Side-chain replacements in a minibinder of a fungal carbonic anhydrase

The target is a carbonic anhydrase from the fungal order Polyporales, and the sequence used may represent just one domain of the protein.

Target sequence: MATTVLNSTESPSYPEPTPIVLTRLLDQNEKWAEAHSELFPMGPQTPKVLWFGCADSRVPESVITDSIPGVIFTHRNIANQFHPEDDSAVSVLAYAVEHVKVEHIIVVGHTDCGGVKASADTAATQSPPFSRATALERWLATLTEFAWSVGPGSDITELVEANVRMQVVNVLSSEVLEHEWKLRDVHVHGWVYDLATGKLRDLGISAGRKGPVQY

Starting minibinder, 70 residues: MSLDYKVLFFLIRKYGLEVLDLVKDLIPEVPKKGKKPTAKEIKKALDKRIKGVPEEDKEEFVEQIKKLFK

A model of the two together, with the target as the first chain:
């Protein structure tokens, strides 16, 4: 074989070995697909739930709810923020309610949230205005201002819950829901995933087009 | 609708997180009526959600909540 010795300064013509982390994911997926062969070929999706959660790798909605593909429509971002100017979050919400016709939107925070901790640390050590120099700082800016407005004395878990309450208000106030509620009810909920136990907790803050909802 | 975060965070800092519960109570009334919450609706939600607000402060609170619901 002469291809690797043809030019010592040339990039290899061979593919690089696939990193073991990637090979393991593909191998695990193949085993998973075989173990769930009865699900395939899949039909059109009909989820009744939009999960609006954090990107934290420890909180994957379908894994922690033991759900098969197709059950949960999903959006995840840093610290489960619903920014009204964020086309990504707004587009997911609009598609979920207007086209998929989900019946429930669940804002899900989690304990030990890195974004909440970062914002809390900034709010505890600085005063407004807070830095907006990086994309992450701009993304977290309203959470940092929110943490500052809540004030000292809250631990991180309390701030995680407060953030979920704030994002539920943001979703409830959206133009997407304002328009859809003229046609049908859609309920918004707030949950927190506890990384210490692996359990979800309902904060009891559910609301629909007629106001608060008890379950 | 669009919420004015500067007003909201000022109210949270002054009156606490119960402001979020109050705002949540008021949101469904806005779409149904096509207008901002009325002073009567805001005072009712205030009495329900936030204890201990002096009577002399209630008119300013109403003005701030109306600003919140641009």
């Amino acid at each position: 074989m002469a291809t690797t010795v043809l030019n010592s300064t040339e990039s290899p013509s061979y593919p690089e070995p696939t990193p073991i982390v990637l090979t393991r994911l593909l191998d695990q997926n193949e085993k998973w697909a075989e173990a769930h062969s009865e699900l395939f070929p899949m039909g059109p999706q009909t989820p009744k739930v939009l999960w609006f959660g954090c990107a934290d790798s420890r909180v994957p909605e379908s894994v922690i709810t033991d759900s098969i593909p197709g059950v949960i429509f999903t959006h995840r971002n840093i610290a489960n923020q619903f920014h009204p100017e964020d086309d990504s979050a707004v587009s997911v919400l609009a598609y979920a309610v207007e086209h998929v016709k989900v019946e429930h939107i669940i804002v899900v925070g989690h304990t030990d949230c890195g974004g909440v901790k970062a914002s809390a640390d900034t709010a505890a050590t600085q005063s407004p205005p807070f830095s907006r120099a990086t994309a992450l700082e701009r993304w977290l800016a309203t959470l940092t201002e929110f943490a500052w407005s809540v004030g000292p004395g809250s631990d991180i878990t309390e701030l995680v819950e407060a953030n979920v309450r704030m994002q539920v208000v943001n979703v409830l106030s959206s133009e997407v829901l304002e328009h859809e509620w003229k046609l049908r009810d859609v309920h918004v909920h707030g949950w927190v995933y506890d990384l210490a136990t692996g359990k979800l907790r309902d904060l009891g803050i559910s609301a629909g087009r007629k106001g608060p909802v008890q379950y | 609708m669009s919420l004015d975060y500067k007003v909201l965070f000022f109210l949270i800092r002054k009156y606490g997180l119960e402001v979020l519960d109050l705002v949540k109570d008021l949101i469904p009334e806005v779409p149904k009526k096509g207008k901002k919450p009325t002073a009567k609706e805001i005072k009712k939600a205030l009495d329900k959600r936030i204890k201990g607000v002096p009577e002399e402060d209630k008119e300013e609170f109403v003005e701030q909540i109306k600003k919140l619901f641009k």

The site is largely helical. One stretch of the target contributes Thr142, Glu145, Phe146, Trp148, Ser149 and Val150, and another runs from Ala162 through Arg165, Met166, Leu172 and Ser173 to Glu178 and Trp181. A loop from Ile205 to Pro212 borders it. The binder meets this surface with its N-terminal loop and first two helices, so residues numbered up to 70 below are the binder's, and all higher numbers are the target's.

All structures and outcomes described here are computed, and none has been checked by experiment. Each candidate is compared with its parent, the best design up to that point.

L17S with I27L, applied to the starting design, yields a much looser predicted binder. In the parent's second helix, Leu17 lies against the target's Phe146 and Ala162 and forms a backbone hydrogen bond with Arg165, while Ile27 rests on Leu172 and Ser173. Serine gives up nonpolar surface and leucine shifts a branch point, but the candidate cannot be placed reliably and neither effect is isolated.

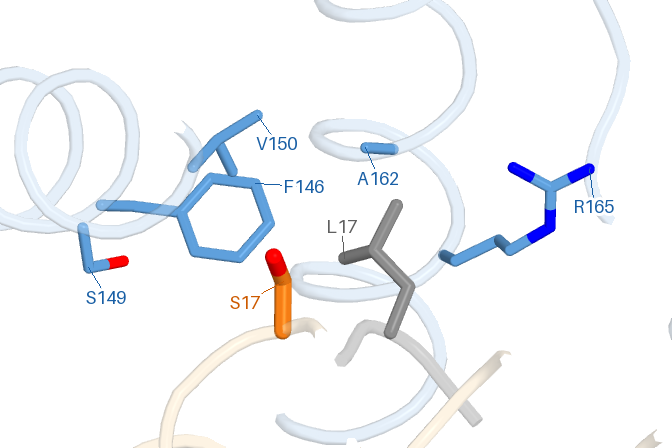
L17S near the target's Phe146, Ala162 and Arg165, with the old side chain in gray, the new one in orange and target residues in blue. The close-ups each come from a single predicted structure, whose polar contacts are dashed; the text follows the consensus of the predictions, so the two can differ.

The pair M1R and L8A shows a large loss in computed affinity. The binder's Met1 normally lies against Ser173 and makes backbone hydrogen bonds to it and to Glu178, and Leu8, in the first helix, touches the target's Met166. No dependable complex emerges. Alanine may be too short to reach Met166, though the new terminal charge could also matter.

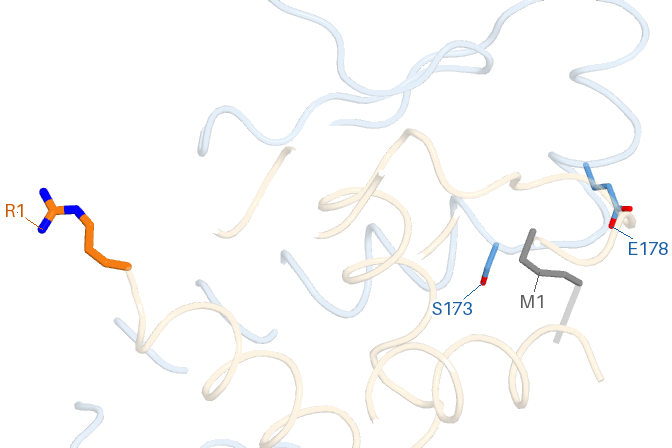
M1R, laid onto the earlier design's pose, beside the target's Ser173 and Glu178.

Should F9Y and E18L be adopted, the target is expected to be held far more weakly. The binder's Phe9 sits among Glu145, Phe146, Ser149 and Met166, whereas Glu18 only grazes Arg165. Burying a tyrosine hydroxyl can be costly, as can removing an acid near an arginine. With the candidate's position uncertain, both explanations remain open.

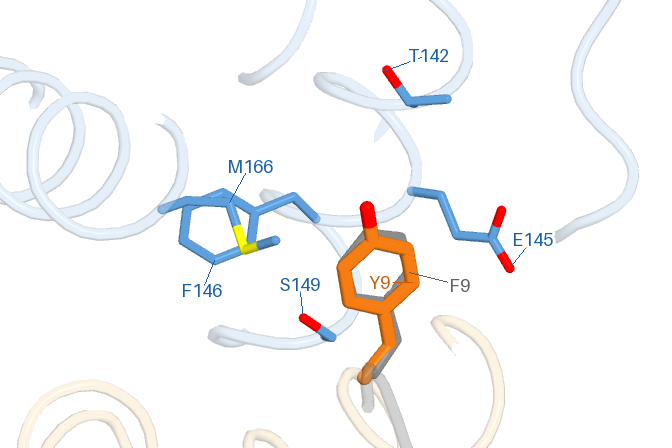
F9Y among the target's Thr142, Glu145, Phe146, Ser149 and Met166.

The candidate carrying M1L and L17F is predicted to lose much of its affinity. Both replacements stay hydrophobic, yet the model finds no convincing arrangement. A rigid ring may fit poorly where Leu17 meets the target's Phe146 and Ala162, but the branched side chain next to Ser173 cannot be excluded as the cause.

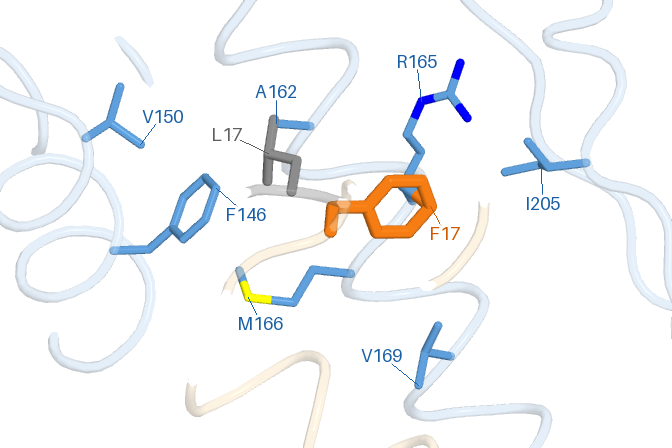
L17F near the target's Phe146, Val150, Ala162 and Arg165.

L17A with L20K gives a far looser modelled binder, again without a trustworthy placement. The parent's Leu20 nestles among the target's Phe146, Arg165, Met166 and Val169. Lysine would bring a positive charge into largely nonpolar surroundings beside an arginine, just as alanine shrinks the neighbouring contact. Either could contribute.

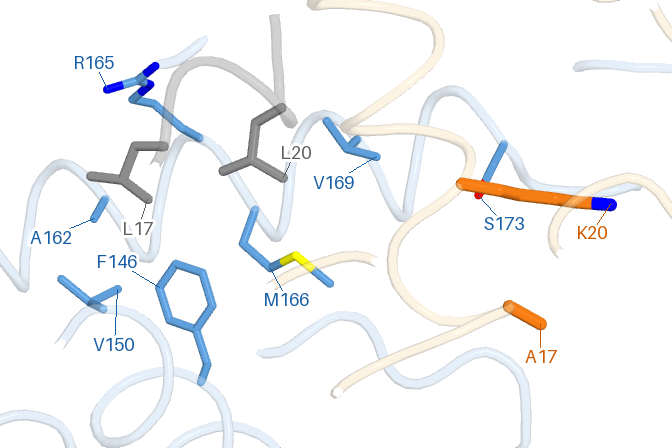
L20K and L17A, laid onto the earlier design's pose, near the target's Phe146, Ala162, Arg165 and Met166.

L17V with P28L brings a large gain in predicted affinity. Val17 exchanges the old leucine contacts for one with the target's Val150. Further along the second helix, Pro28 touched Lys210 and Gly211, whereas Leu28 reaches Trp181, Ala207, Gly211 and Pro212. Leucine plausibly fills a nonpolar recess between helix and loop, and it restores a backbone amide hydrogen that proline lacks, although the credit belongs to the pair. The gain comes despite Met1 and Pro31 parting from Glu178, and Lys24 from Ala207. Both replacements are carried forward in the new parent.

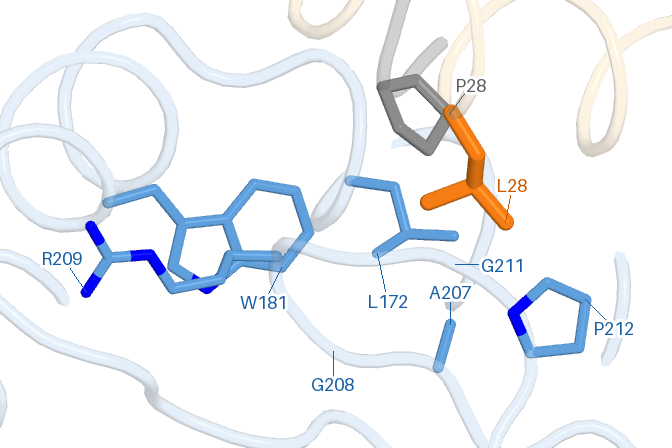
P28L among the target's Leu172, Trp181, Ala207, Gly211 and Pro212.

If R13T is introduced, the predicted hold on the target becomes far weaker. Arg13, in the binder's first helix, lies along Trp148 and Ser149 and hydrogen bonds to the Trp148 backbone. The candidate has no well-defined binding position, which suggests that threonine is too short to stand in for that long, hydrogen-bonding side chain.

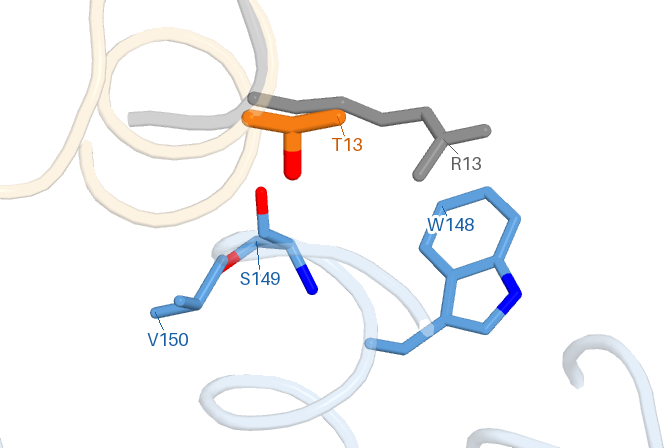
R13T, laid onto the earlier design's pose, beside the target's Trp148, Ser149 and Val150.

The M1Y and V23W candidate is expected to lose affinity heavily. Tyr1 keeps the backbone hydrogen bond to the target's Ser173 but not methionine's close fit, while Trp23 presses on Val169, which valine only brushed. Elsewhere Leu3 leaves Ser173, Tyr5 leaves Met166 and Val17 leaves Val150. The added bulk may nudge the binder out of its seat.

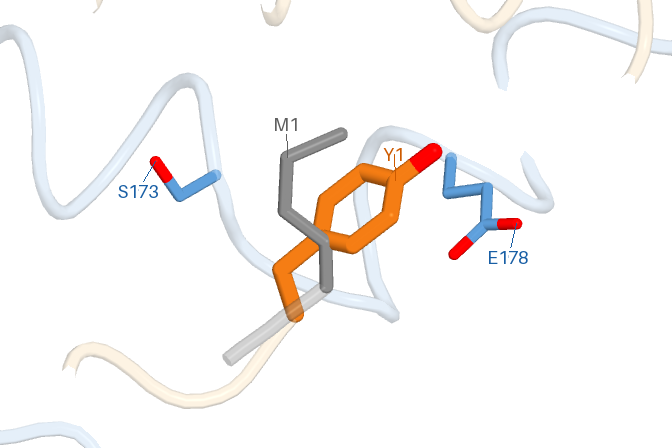
M1Y beside the target's Ser173 and Glu178.

M1N and R13I together yield a much looser predicted binder, whose orientation is unresolved. Asparagine puts a short polar group where methionine lay against the target's Ser173. Isoleucine offers no side-chain hydrogen bond to Trp148, a deficit that may suffice given the threonine result, though the pairing prevents a firm assignment.

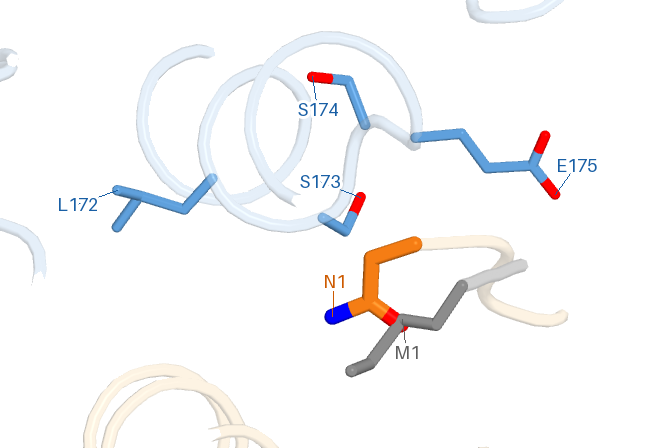
M1N, laid onto the earlier design's pose, near the target's Leu172, Ser173, Ser174 and Glu175.

K24F shows essentially no change in computed affinity. Lys24, in the second helix, rests on the target's Leu172 and hydrogen bonds to the Ile205 backbone. Phenylalanine gives up that bond but spreads over Val168, Leu172, Ile205, Ala207 and Pro212. Arg13 adds a backbone hydrogen bond with Ser149 and Leu28 reaches Leu172, while Met1 loosens against Ser173 and Val17 leaves Val150. These exchanges apparently balance, and the parent is retained.

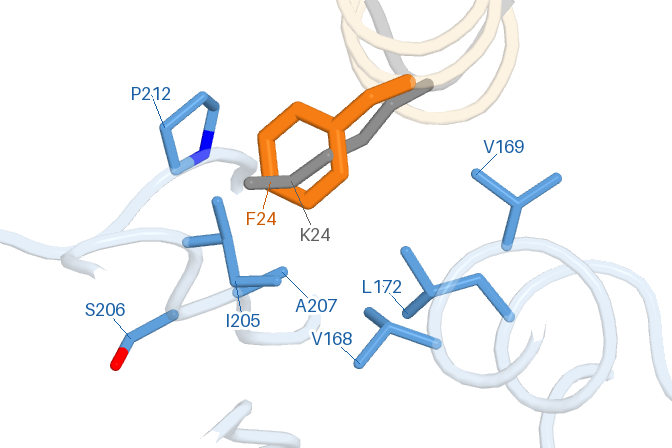
K24F among the target's Val168, Leu172, Ile205, Ala207 and Pro212.

With V23Y and K24H adopted, the target is predicted to be held much more weakly. Tyr23 meets the target's Val169, and His24 touches Val169 and Ile205 but loses both Leu172 and the hydrogen bond. Met1 and Leu3 no longer lie snugly against Ser173. This echoes the Trp23 candidate and hints that a ring at position 23 displaces the N-terminal loop, although neither ring is tested alone.

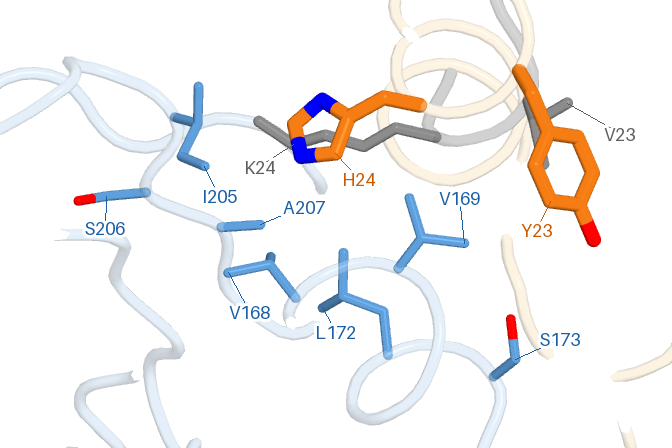
K24H and V23Y near the target's Val169, Leu172, Ser173 and Ile205.

The R13V candidate is expected to lose a great deal of affinity, and its placement is unreliable. Valine is short and nonpolar, so it presumably can neither extend along the target's Trp148 nor replace arginine's bond to the backbone there.

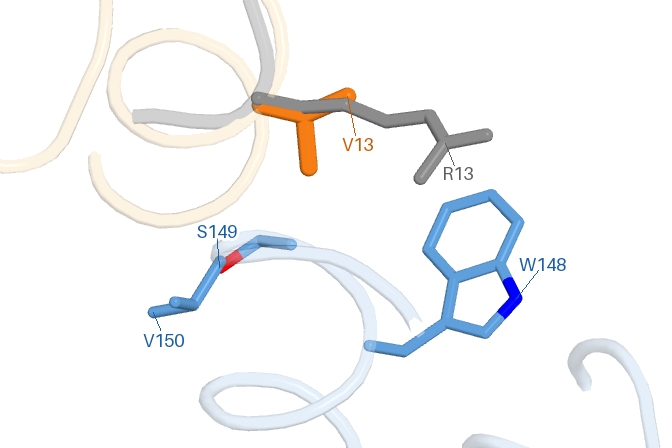
R13V, laid onto the earlier design's pose, beside the target's Trp148, Ser149 and Val150.

L20F, applied to the parent, yields a far looser modelled binder. Phenylalanine touches the same target residues as leucine now does, Phe146, Arg165 and Met166, but in the first helix Tyr5 loses Met166 and Ile12 loses Ser149 and Val150. The larger ring probably acts as a wedge, keeping its own contacts while lifting its neighbours away.

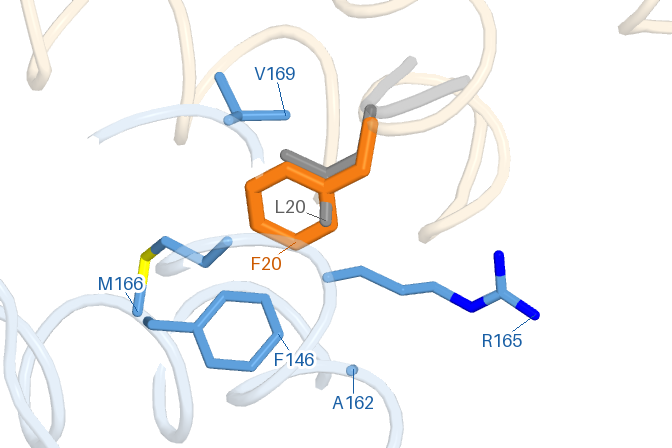
L20F among the target's Phe146, Arg165, Met166 and Val169.

R13E registers a large loss in predicted affinity, with no settled complex. Glutamate suits a helix better than threonine, valine or isoleucine, so helix stability alone is unlikely to explain this series. All of them lack arginine's reach and positive charge, and a carboxylate cannot donate a hydrogen bond to the target's Trp148 backbone.

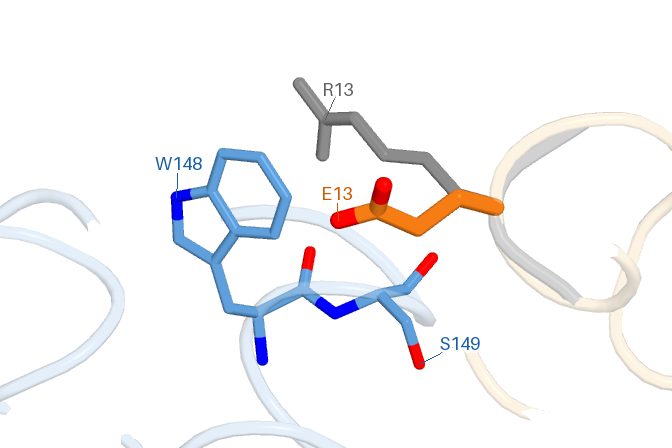
R13E, laid onto the earlier design's pose, beside the target's Trp148 and Ser149.

Should P31H be adopted, the target is expected to be held much more tightly. The parent's Pro31, far along the second helix, has no consistent partner. Histidine hydrogen bonds to the backbone of the target's Leu172 and lies against Glu178 and Trp181, and Leu28 now touches Leu172 as well. A ring that is both aromatic and polar seems well matched to this mixed surface. The candidate becomes the parent.

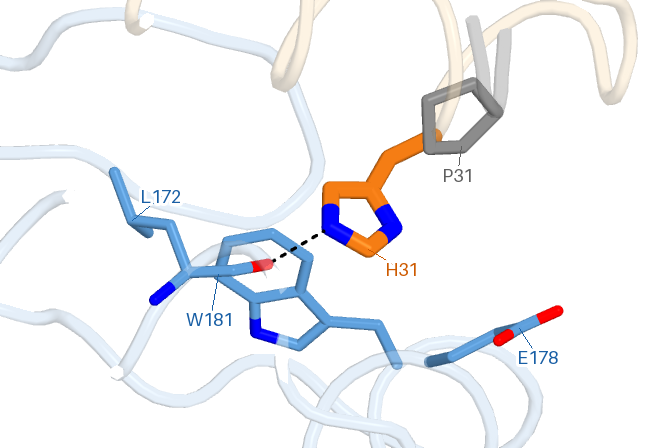
P31H beside the target's Leu172, Glu178 and Trp181.

The candidate with L3V and L28A is predicted to lose affinity sharply. Leu3 rested on the target's Ser173, whereas valine only skims Val169, Asn170 and Ser173. Ala28 keeps Gly211 but relinquishes Leu172, Trp181, Ala207 and Pro212. Tyr5 and Leu8 also leave Met166, and Lys24 loses its bond to Ile205. Emptying the recess at position 28 is a plausible cause, though the shorter Val3 may share responsibility.

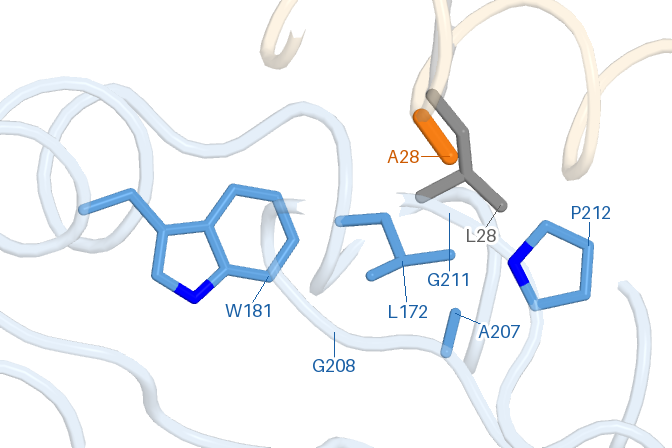
L28A near the target's Leu172, Trp181, Ala207, Gly211 and Pro212.

F10Y yields a binder about equivalent to the parent in predicted affinity. Neither ring at this first-helix position engages the target consistently, so the added hydroxyl probably has little to help or hinder. The parent stands.

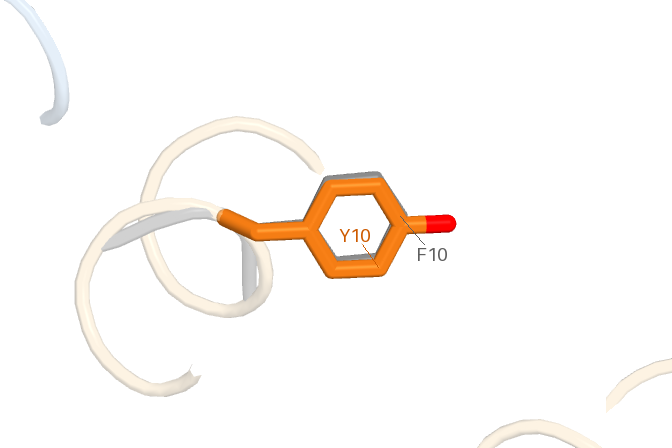
F10Y, with no target residue close enough to be drawn.

L20I shows no appreciable change in computed affinity. Isoleucine keeps the target's Phe146 and Arg165 but loses Met166, as do the binder's Tyr5 and Phe9. The contacts do not explain why this costs so little, though a side chain of leucine's size evidently fits better than phenylalanine. The replacement is not kept.

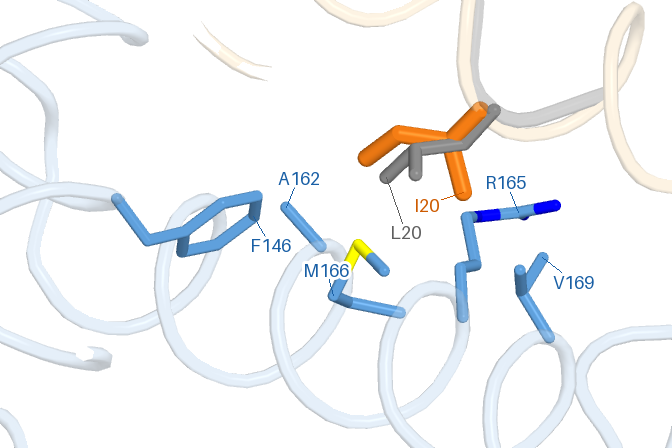
L20I among the target's Phe146, Arg165, Met166 and Val169.

The best design overall therefore carries L17V, P28L and P31H. It is predicted to bind far better than the starting design, and its interface is modelled with confidence.

Final sequence: MSLDYKVLFFLIRKYGVEVLDLVKDLILEVHKKGKKPTAKEIKKALDKRIKGVPEEDKEEFVEQIKKLFK

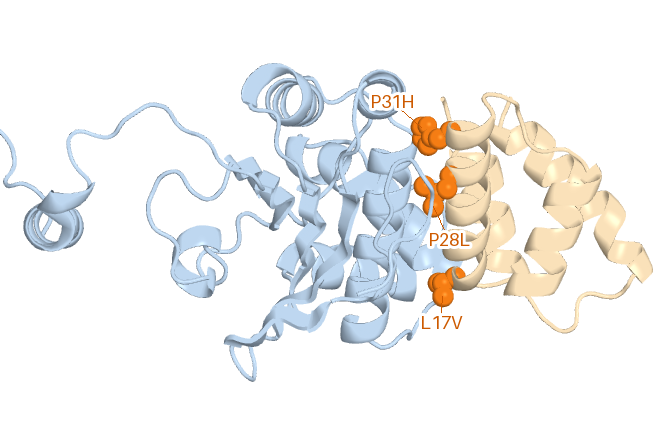
The whole final complex, with the target in pale blue, the binder in pale orange and side chains that differ from the start as orange spheres.

For this target, the predictions favor a closely fitted nonpolar centre with hydrogen bonds around it. The binder's Tyr5, Leu8, Phe9, Ile12 and Leu20 cover the region of the target's Phe146 and Met166, with Val17 against Val150. Position 20 accepts leucine or isoleucine but not phenylalanine. Tyr5 bonds to Asn170 and Asp21 forms a salt bridge with Arg165, though neither is varied here. Arginine is strongly preferred at position 13, where it reaches the Trp148 backbone and every shorter substitute tried fares badly.

Toward the target's Leu172, Trp181 and adjoining loop, the predictions favor leucine at binder position 28 and histidine at 31 in place of prolines, with the clearest evidence for histidine. Position 24 accommodates lysine or phenylalanine, and position 10 either phenylalanine or tyrosine. On the weaker evidence of paired replacements, they also favor keeping Met1 and Leu3 against Ser173, and avoiding a charge at position 20, large rings at 23 and a small side chain at 28.